# Redesigning a nanobody against a Lactobacillus DegV family protein

The starting design is a 112-residue nanobody (VHH) that lies across strands and helices of a DegV family protein from Lactobacillus, using all three CDRs and part of its framework. None of these binders has been made or assayed, so every structure and outcome is a prediction.

Target: MKIALVTDSTSVLTDQEVKDNNINVVPIPVIVGDKEYLEGVNITSAELFEKQKQGAAFPKTSQPSMGQMIELCNKLHGEGYEAIIAITLSSGISGFYQNMVNMAHNNPEYNLYPYDSKMTVRLQGYLVLAAARMIKMAWNQKLF

Starting nanobody: EVQLVESGGGLVQAGGSLRLSCVASGITVEIAMLAWYRQPPGNERDWVATILQRLVLYADSVKGRFTVSRDNAKNTLYLQMNSLEPEDTATYYCWDLENEIWGQGTLVTVSS

Modelled complex:
């Protein structure tokens, strides 16, 4: 079974970890004033820092948009992934997990399995890497 | 605080069946990402199966012979092993992703 592994950018995985484990990372939008940005797309960390120094409103983070998640799931489904495991930041601090549960229910063709890490930052990242090891073990056994 | 306790191992003839149990405390089996591993004598632990909700993955060596299931009311994970072969001889462990913990294991011995 071809399985996609998805997490959000709060997992703080390194680029090498993402590449080595074929992980799909959804960026967390950053809100500065009344404008929404995606770090690494239309704002850099340096630009965000400069806006804050110039007296811009304190930046806020938000959960990944449902549009971003629908687009990603459509892409993965179209690429032949038979299941999608989404390891989200803690449901105690974000609605992202529940939104993924709703998306899985409303879009059964994605075969989407949300998992509440109950963590964020590096601890969330470690859970994602543990899941990746298990998926790799299943795939490696098929090679023999 | 979190604990996984395997049971149900024993000696069985080739072609026989066993059902292993993993009773969990401190986690909720219904929503957990759980796995079965086995360690043959003198060898490393090998992955057997993983379960997350309706998603179940099996190692090719056990596919069609082993079945994973849960009883949410008992907070218990099961491994039904059918058509056992001597190569299935191992200590079987359950494992939980969230805490990365192992149970103590239960020994399965399959004789010719």
């Amino acid at each position: 079974m071809k399985i996609a592994l998805v997490t959000d950018s709060t997992s703080v995985l390194t680029d090498q970890e993402v590449k080595d484990n074929n992980i799909n990372v959804v960026p967390i939008p950053v809100i500065v004033g009344d404008k929404e940005y995606l770090e690494g797309v239309n704002i850099t960390s340096a630009e965000l820092f400069e806006k804050q120094k110039q007296g811009a409103a304190f930046p806020k983070t938000s959960q990944p948009s449902m549009g971003q998640m629908i687009e990603l799931c459509n892409k993965l489904h179209g690429e032949g992934y038979e299941a999608i495991i989404a390891i989200t930041l803690s449901s105690g601090i974000s609605g992202f997990y529940q939104n993924m549960v709703n998306m899985a229910h409303n879009n059964p063709e994605y075969n989407l399995y949300p998992y509440d890490s109950k963590m964020t930052v590096r601890l969330q990242g470690y859970l994602v890497l543990a899941a990746a090891r298990m998926i790799k073990m299943a795939w490696n056994q098929k090679l023999f | 605080e979190v604990q996984l306790v395997e049971s149900g191992g024993g000696l069985v003839q080739a072609g026989g069946s066993l059902r292993l149990s993993c009773v969990a405390s401190g986690i909720t089996v219904e929503i957990a990402m759980l796995a079965w591993y086995r360690q043959p004598p003198g060898n490393e632990r090998d992955w057997v199966a993983t379960i997350l909700q309706r998603l179940v993955l099996y190692a090719d060596s056990v596919k069609g012979r082993f079945t994973v299931s849960r009883d949410n009311a008992k907070n218990t994970l099961y491994l039904q092993m059918n058509s056992l072969e001597p190569e299935d001889t191992a200590t079987y462990y359950c494992w939980d992703l969230e805490n990365e913990i192992w149970g103590q294991g239960t020994l399965v011995t399959v004789s010719s």

Numbering is sequential along each chain, with no antibody scheme applied. In CDR2, Leu52, Leu55 and Leu57 cover a patch that includes target Met1, Ile3, Ile85 and Tyr113. Framework Trp47 leans on target Met137 and Ala138. In CDR3, Leu97 meets target Tyr115, Leu127, Ala130 and Ala131, while Glu98 forms a salt bridge with target Lys118.

Each trial modifies the best design so far, the incumbent, and is compared with it.

## Trial 1: A35I

Ala35 in CDR1 only grazes target Met134. Replacing it with isoleucine is predicted to stabilize the complex, and the change is carried forward.

Ile35 makes little more contact than alanine does. Elsewhere, binder Glu98 gains a hydrogen bond to target Tyr115, while binder Met33, Tyr37 and Leu55 lose some packing. The contacts do not clearly explain the gain.

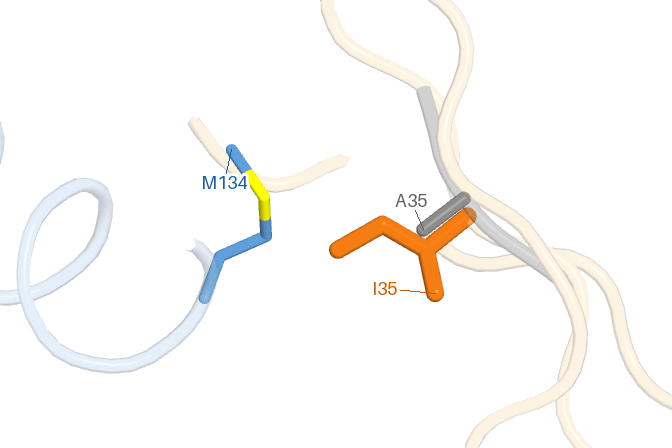
A35I beside target Met134, with the old side chain in gray, the new one in orange and the target in blue. Each close-up shows one of several predicted models, with close polar atoms joined by dashes; a bond that most other predictions lack is treated as absent in the text.

## Trial 2: L97V/E98D

Both changes shorten CDR3 side chains. Leu97 rests on target Leu127, Ala130 and Ala131, and Glu98 bonds to target Tyr115 and Lys118. The variant scores far below the incumbent.

Val97 reaches only target Ala130, and Asp98 lies against target Leu127 without either polar interaction. Poorer coverage of the helix is a likely cost, though the two changes are not separated.

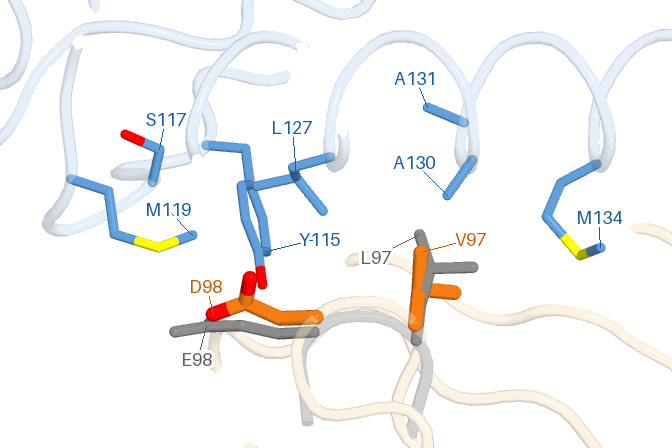
L97V/E98D with target Tyr115, Leu127, Ala130 and Ala131.

## Trial 3: Q53M/L55Y/A59L

In CDR2, Gln53 touches target Tyr113 and hydrogen-bonds to the backbone of target Pro114. Leu55 sits among target Met1, Ile85 and Tyr113, while Ala59 brushes target Gln141. This combination badly underperforms in silico.

No reliable pose emerges, so new contacts cannot be read. Methionine cannot reproduce glutamine's hydrogen bonding, and tyrosine may crowd the leucine's site.

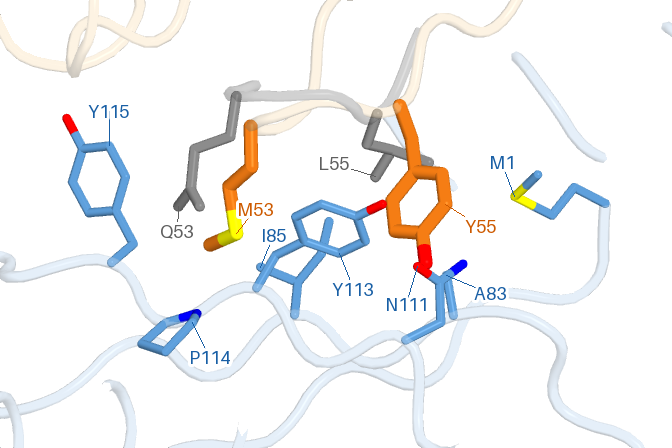
Q53M/L55Y overlaid on the incumbent's pose, near target Met1, Ile85, Tyr113 and Pro114.

## Trial 4: L55V/L57E

Binder Leu55 contacts target Met1, Ile85 and Tyr113, and binder Leu57 lies against target Ile3 and Met134. The pair of changes is predicted to destabilize the complex severely.

The variant's placement is uncertain. Shortening one leucine and replacing the other with a carboxylate probably leaves this hydrophobic patch poorly matched.

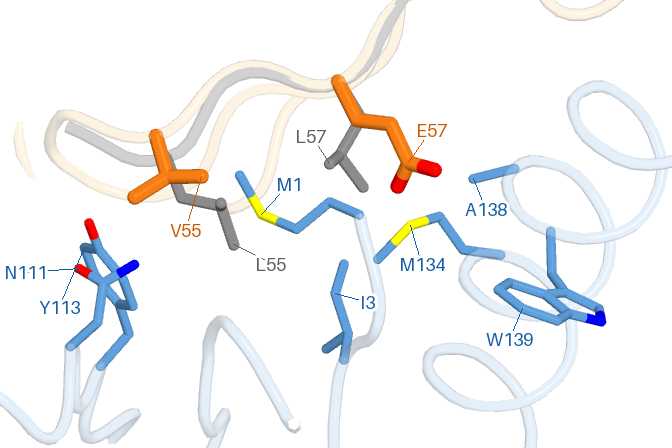
L55V/L57E on the incumbent's pose, with target Met1, Ile3, Tyr113 and Met134.

## Trial 5: L55F/L97Y

Aromatic rings replace two binder leucines: Leu55, by target Met1, Ile85 and Tyr113, and Leu97, on target Leu127, Ala130 and Ala131. The result scores far below the incumbent.

There is no dependable binding mode to inspect. Both replacements offer plenty of nonpolar surface, which suggests that size and shape matter at one or both sites.

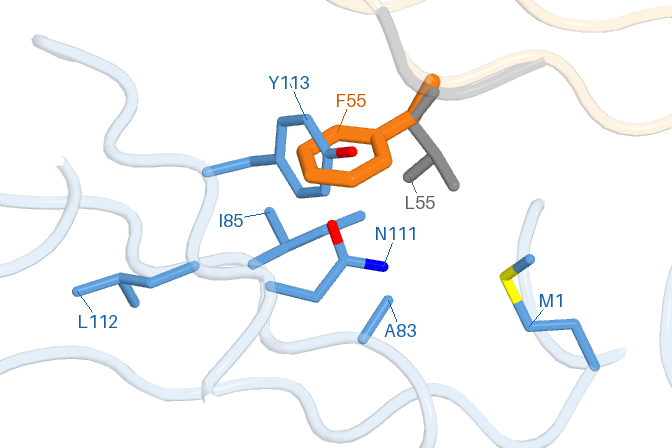
L55F placed on the incumbent's pose, among target Met1, Ala83, Ile85 and Tyr113.

## Trial 6: L55I/L57N/E98R

Binder Leu55 and Leu57 together cover target Met1, Ile3, Ile85, Tyr113 and Met134, while binder Glu98 pairs with target Tyr115 and Lys118. In silico, the variant underperforms by a wide margin.

The pose shifts. Ile55 keeps only target Tyr113, Asn57 skims target Met1, and binder Gln53 loses its hydrogen bond to the target backbone. Arg98 still bonds to target Tyr115 and touches Leu127, but cannot form the salt bridge. A loosened CDR2 plausibly contributes to the drop.

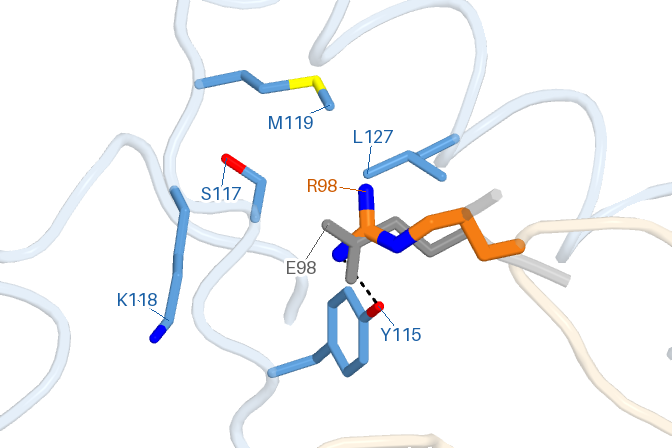
E98R near target Tyr115, Lys118 and Leu127.

## Trial 7: I31H/N99G/E100L

Ile31 in CDR1 has marginal contact with target Tyr115, and Asn99 and Glu100 in CDR3 have no lasting partner. The variant scores about level with the incumbent, which stays.

The new residues are equally peripheral. Binder Glu98 loses its salt bridge, among other lost contacts, hinting that this charge pair is dispensable.

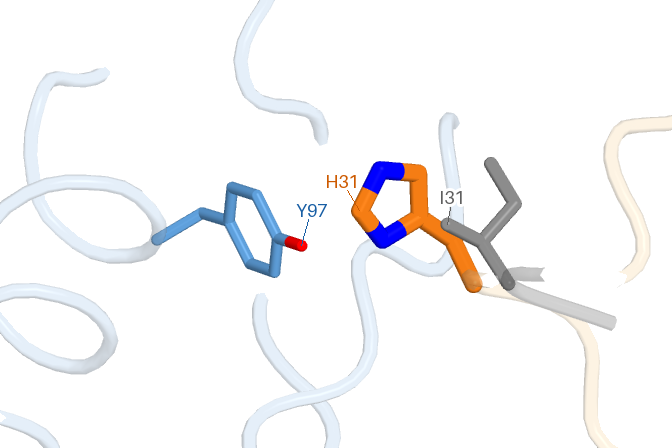
I31H shown with target Tyr97.

## Trial 8: L55Y/L97Q

Tyrosine replaces binder Leu55 beside target Met1, Ile85 and Tyr113, and glutamine replaces binder Leu97 beside target Leu127, Ala130 and Ala131. Together they are predicted to destabilize the complex greatly.

The nanobody finds no convincing pose. An amide seems a poor partner for a nonpolar helix face, and the ring may be too bulky, but neither is tested alone.

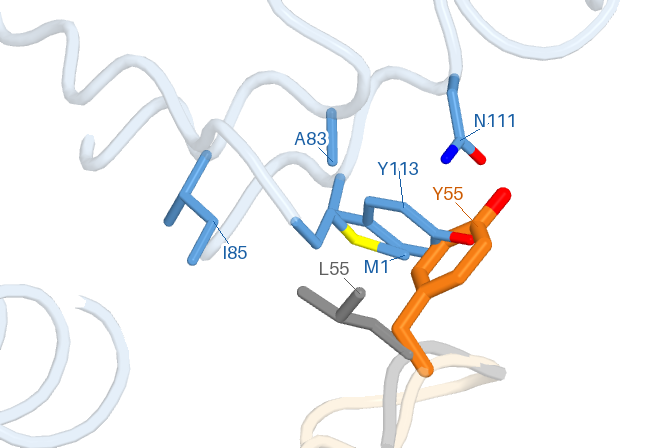
L55Y superimposed on the incumbent's pose, with target Met1, Ile85 and Tyr113.

## Trial 9: Q53W

Binder Gln53 lies against target Tyr113 and bonds to the backbone of target Pro114. Tryptophan leaves predicted stability essentially unchanged and is not adopted.

The nanobody shifts, setting Trp53 against target Ile85, Ile87, Tyr115 and Leu127. Binder Met33 and Ile35 gain contact with target Met134, while binder Met33 and Leu52 leave target Tyr115. The new hydrophobic packing seems to offset what is given up.

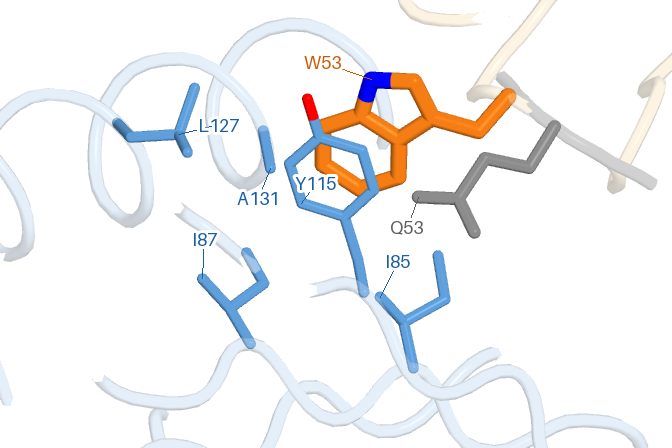
Q53W with the earlier binder laid onto the new pose, near target Ile85, Ile87, Tyr115 and Leu127.

## Trial 10: L52M/L57F/L97F

Binder Leu52 touches target Ile85, Tyr113 and Tyr115. Leu57 meets target Ile3 and Met134, and Leu97 sits on the target helix around Ala130. Replacing all three scores far below the incumbent.

No trustworthy pose results, although every replacement is hydrophobic. A rigid phenyl ring may fit poorly at 57 or 97, but the cause is unresolved.

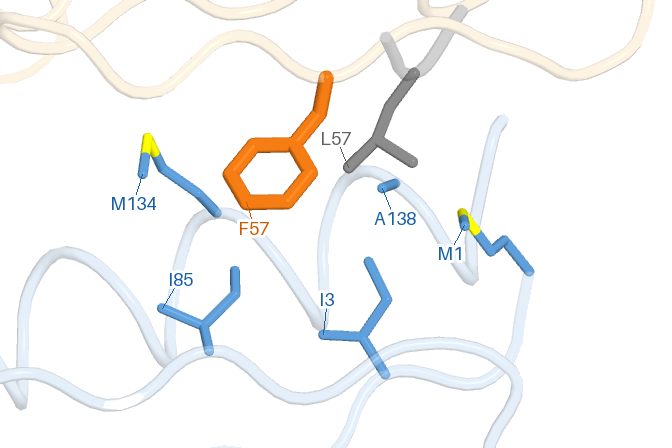
L57F among target Met1, Ile3, Ile85, Met134 and Ala138.

## Trial 11: R54K/L97P

Binder Arg54 lightly touches target Tyr113, while binder Leu97 covers target Leu127, Ala130 and Ala131. The variant heavily underperforms in silico.

Its position on the target is poorly defined. Proline is the likelier cause, since it removes leucine's reach and constrains the CDR3 backbone, whereas lysine preserves arginine's charge.

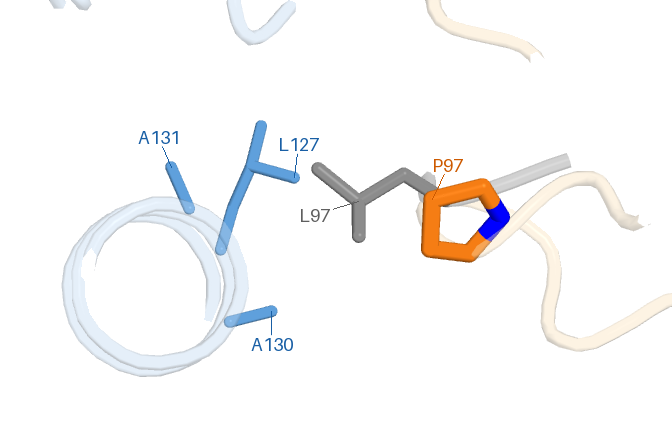
L97P mapped onto the incumbent's pose, against target Leu127, Ala130 and Ala131.

## Trial 12: L52F/V56L/L57R

In CDR2, Leu52 contacts target Ile85, Tyr113 and Tyr115, Val56 has no consistent partner, and Leu57 contacts target Ile3 and Met134. This variant outperforms the incumbent in silico and replaces it.

Phe52 keeps the same partners, now offering a ring to the two tyrosines, and Leu56 just reaches target Trp139. Arg57 lies along target Ala138 and Trp139 and hydrogen-bonds to the Ala138 backbone. Binder Thr50 also gains target Trp139, and binder Leu55 picks up target Ile3.

Arginine may suit this helix end because its long stem can pack while its tip donates a hydrogen bond. The gain, however, belongs to the three changes together.

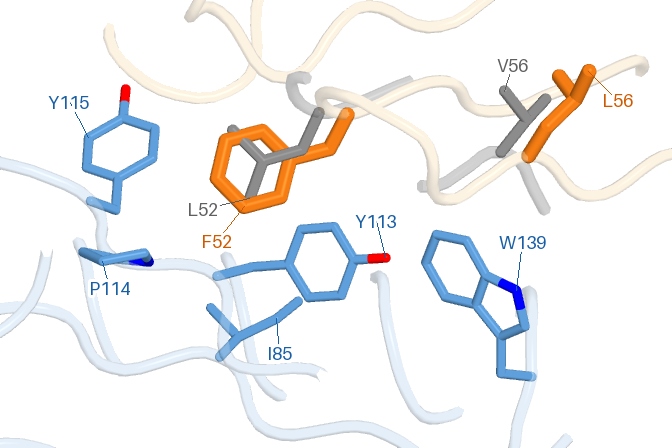
L52F/V56L with target Ile85, Tyr113, Tyr115 and Trp139.

## Trial 13: E98A/N99G

Binder Glu98 touches target Leu127, hydrogen-bonds to target Tyr115 and forms the salt bridge with target Lys118. Binder Asn99 makes no sustained contact. Trimming both is predicted to stabilize the complex, making this the incumbent.

Ala98 only skims target Tyr115, Met119 and Leu127, and Gly99 remains unengaged, while binder Trp47 gains target Met134. The contacts explain little. Perhaps glutamate's bonds do not repay the cost of shedding its water, or glycine relaxes the loop.

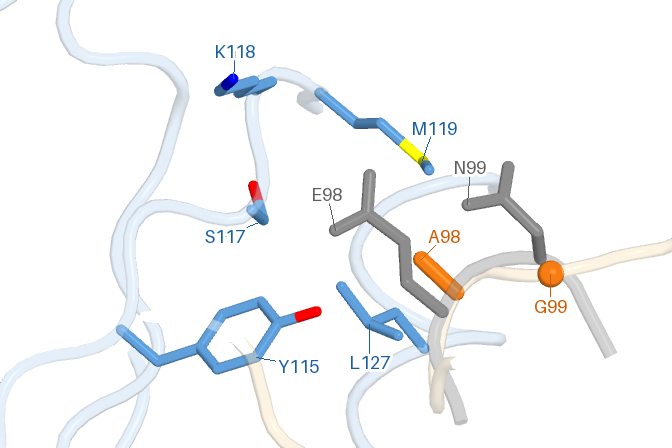
E98A/N99G beside target Tyr115, Lys118, Met119 and Leu127.

## Trial 14: F52D

Binder Phe52 rests on target Ile85, Tyr113 and Tyr115. With aspartate there, the design scores far below the incumbent.

This single change is enough to leave no credible pose. It probably strips away important packing while pressing a charge against a largely nonpolar surface.

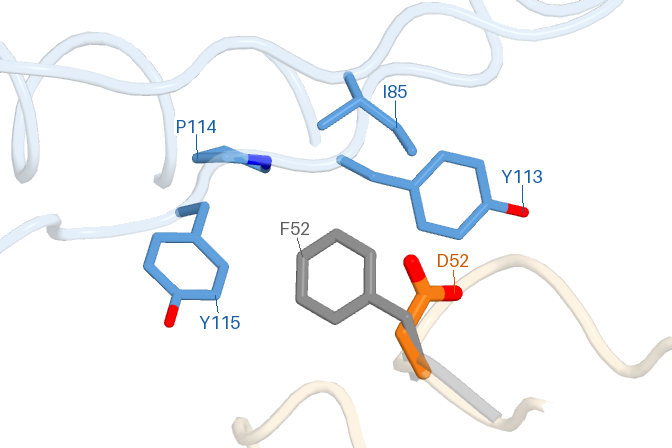
F52D on the incumbent's pose, facing target Ile85, Tyr113 and Tyr115.

## Trial 15: R57L/A98E

Two binder positions return to their starting residues. Arg57 currently engages target Ala138 and Trp139, and Ala98 sits loosely by target Tyr115, Met119 and Leu127. The reversal is predicted to destabilize the complex sharply and is dropped.

Leu57 contacts target Met1, Ile3 and Met134, and Glu98 regains its hydrogen bond to target Tyr115. Meanwhile, binder Trp47, Thr50 and Phe52 lose target Met134, Trp139 and Ile85, respectively. This suggests that Arg57, Ala98 or both support the surrounding packing.

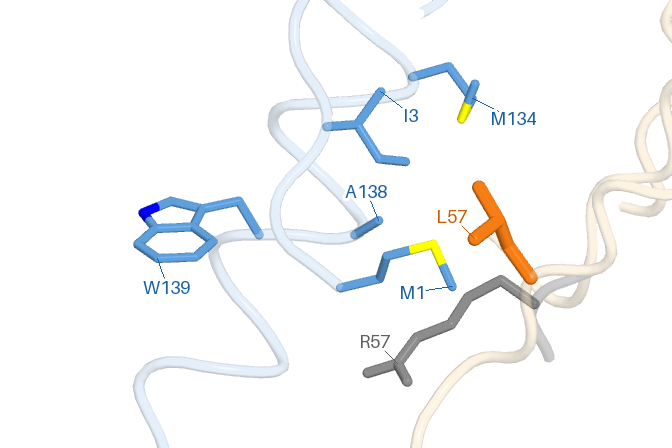
R57L with target Met1, Ile3, Met134, Ala138 and Trp139.

## The resulting design: A35I/L52F/V56L/L57R/E98A/N99G

The best design overall comes from trial 13. It scores far above the start, and its interface is predicted with confidence.

Final nanobody: EVQLVESGGGLVQAGGSLRLSCVASGITVEIAMLIWYRQPPGNERDWVATIFQRLLRYADSVKGRFTVSRDNAKNTLYLQMNSLEPEDTATYYCWDLAGEIWGQGTLVTVSS

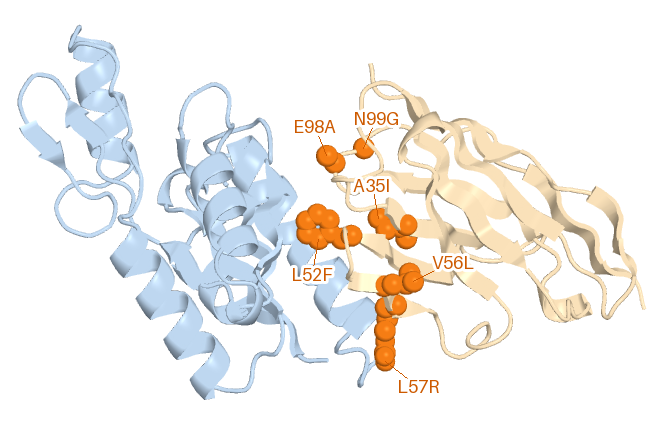
The whole final complex, with the target in pale blue, the binder in pale orange and side chains that differ from the start as orange spheres.

## What this target wants from a binder

The predictions favor hydrophobic cover over target Ile85, Tyr113 and Tyr115. Phenylalanine or leucine at binder position 52 supplies it, and aspartate should be avoided. Next door, Gln53 provides a hydrogen bond to the target backbone, though tryptophan does about as well in a shifted pose.

They also favor keeping binder Leu55 on the strand patch and Leu97 on the helix. Every variant replacing either, whether smaller, larger or more polar, fares far worse, although always alongside other changes.

Around target Met134, Ala138 and Trp139, the favored arrangement combines packing by binder Ile35, Trp47 and Thr50 with a long hydrogen-bond donor, Arg57. At binder positions 98 and 99, the predictions prefer the small, neutral pair of alanine and glycine, even at the price of a salt bridge.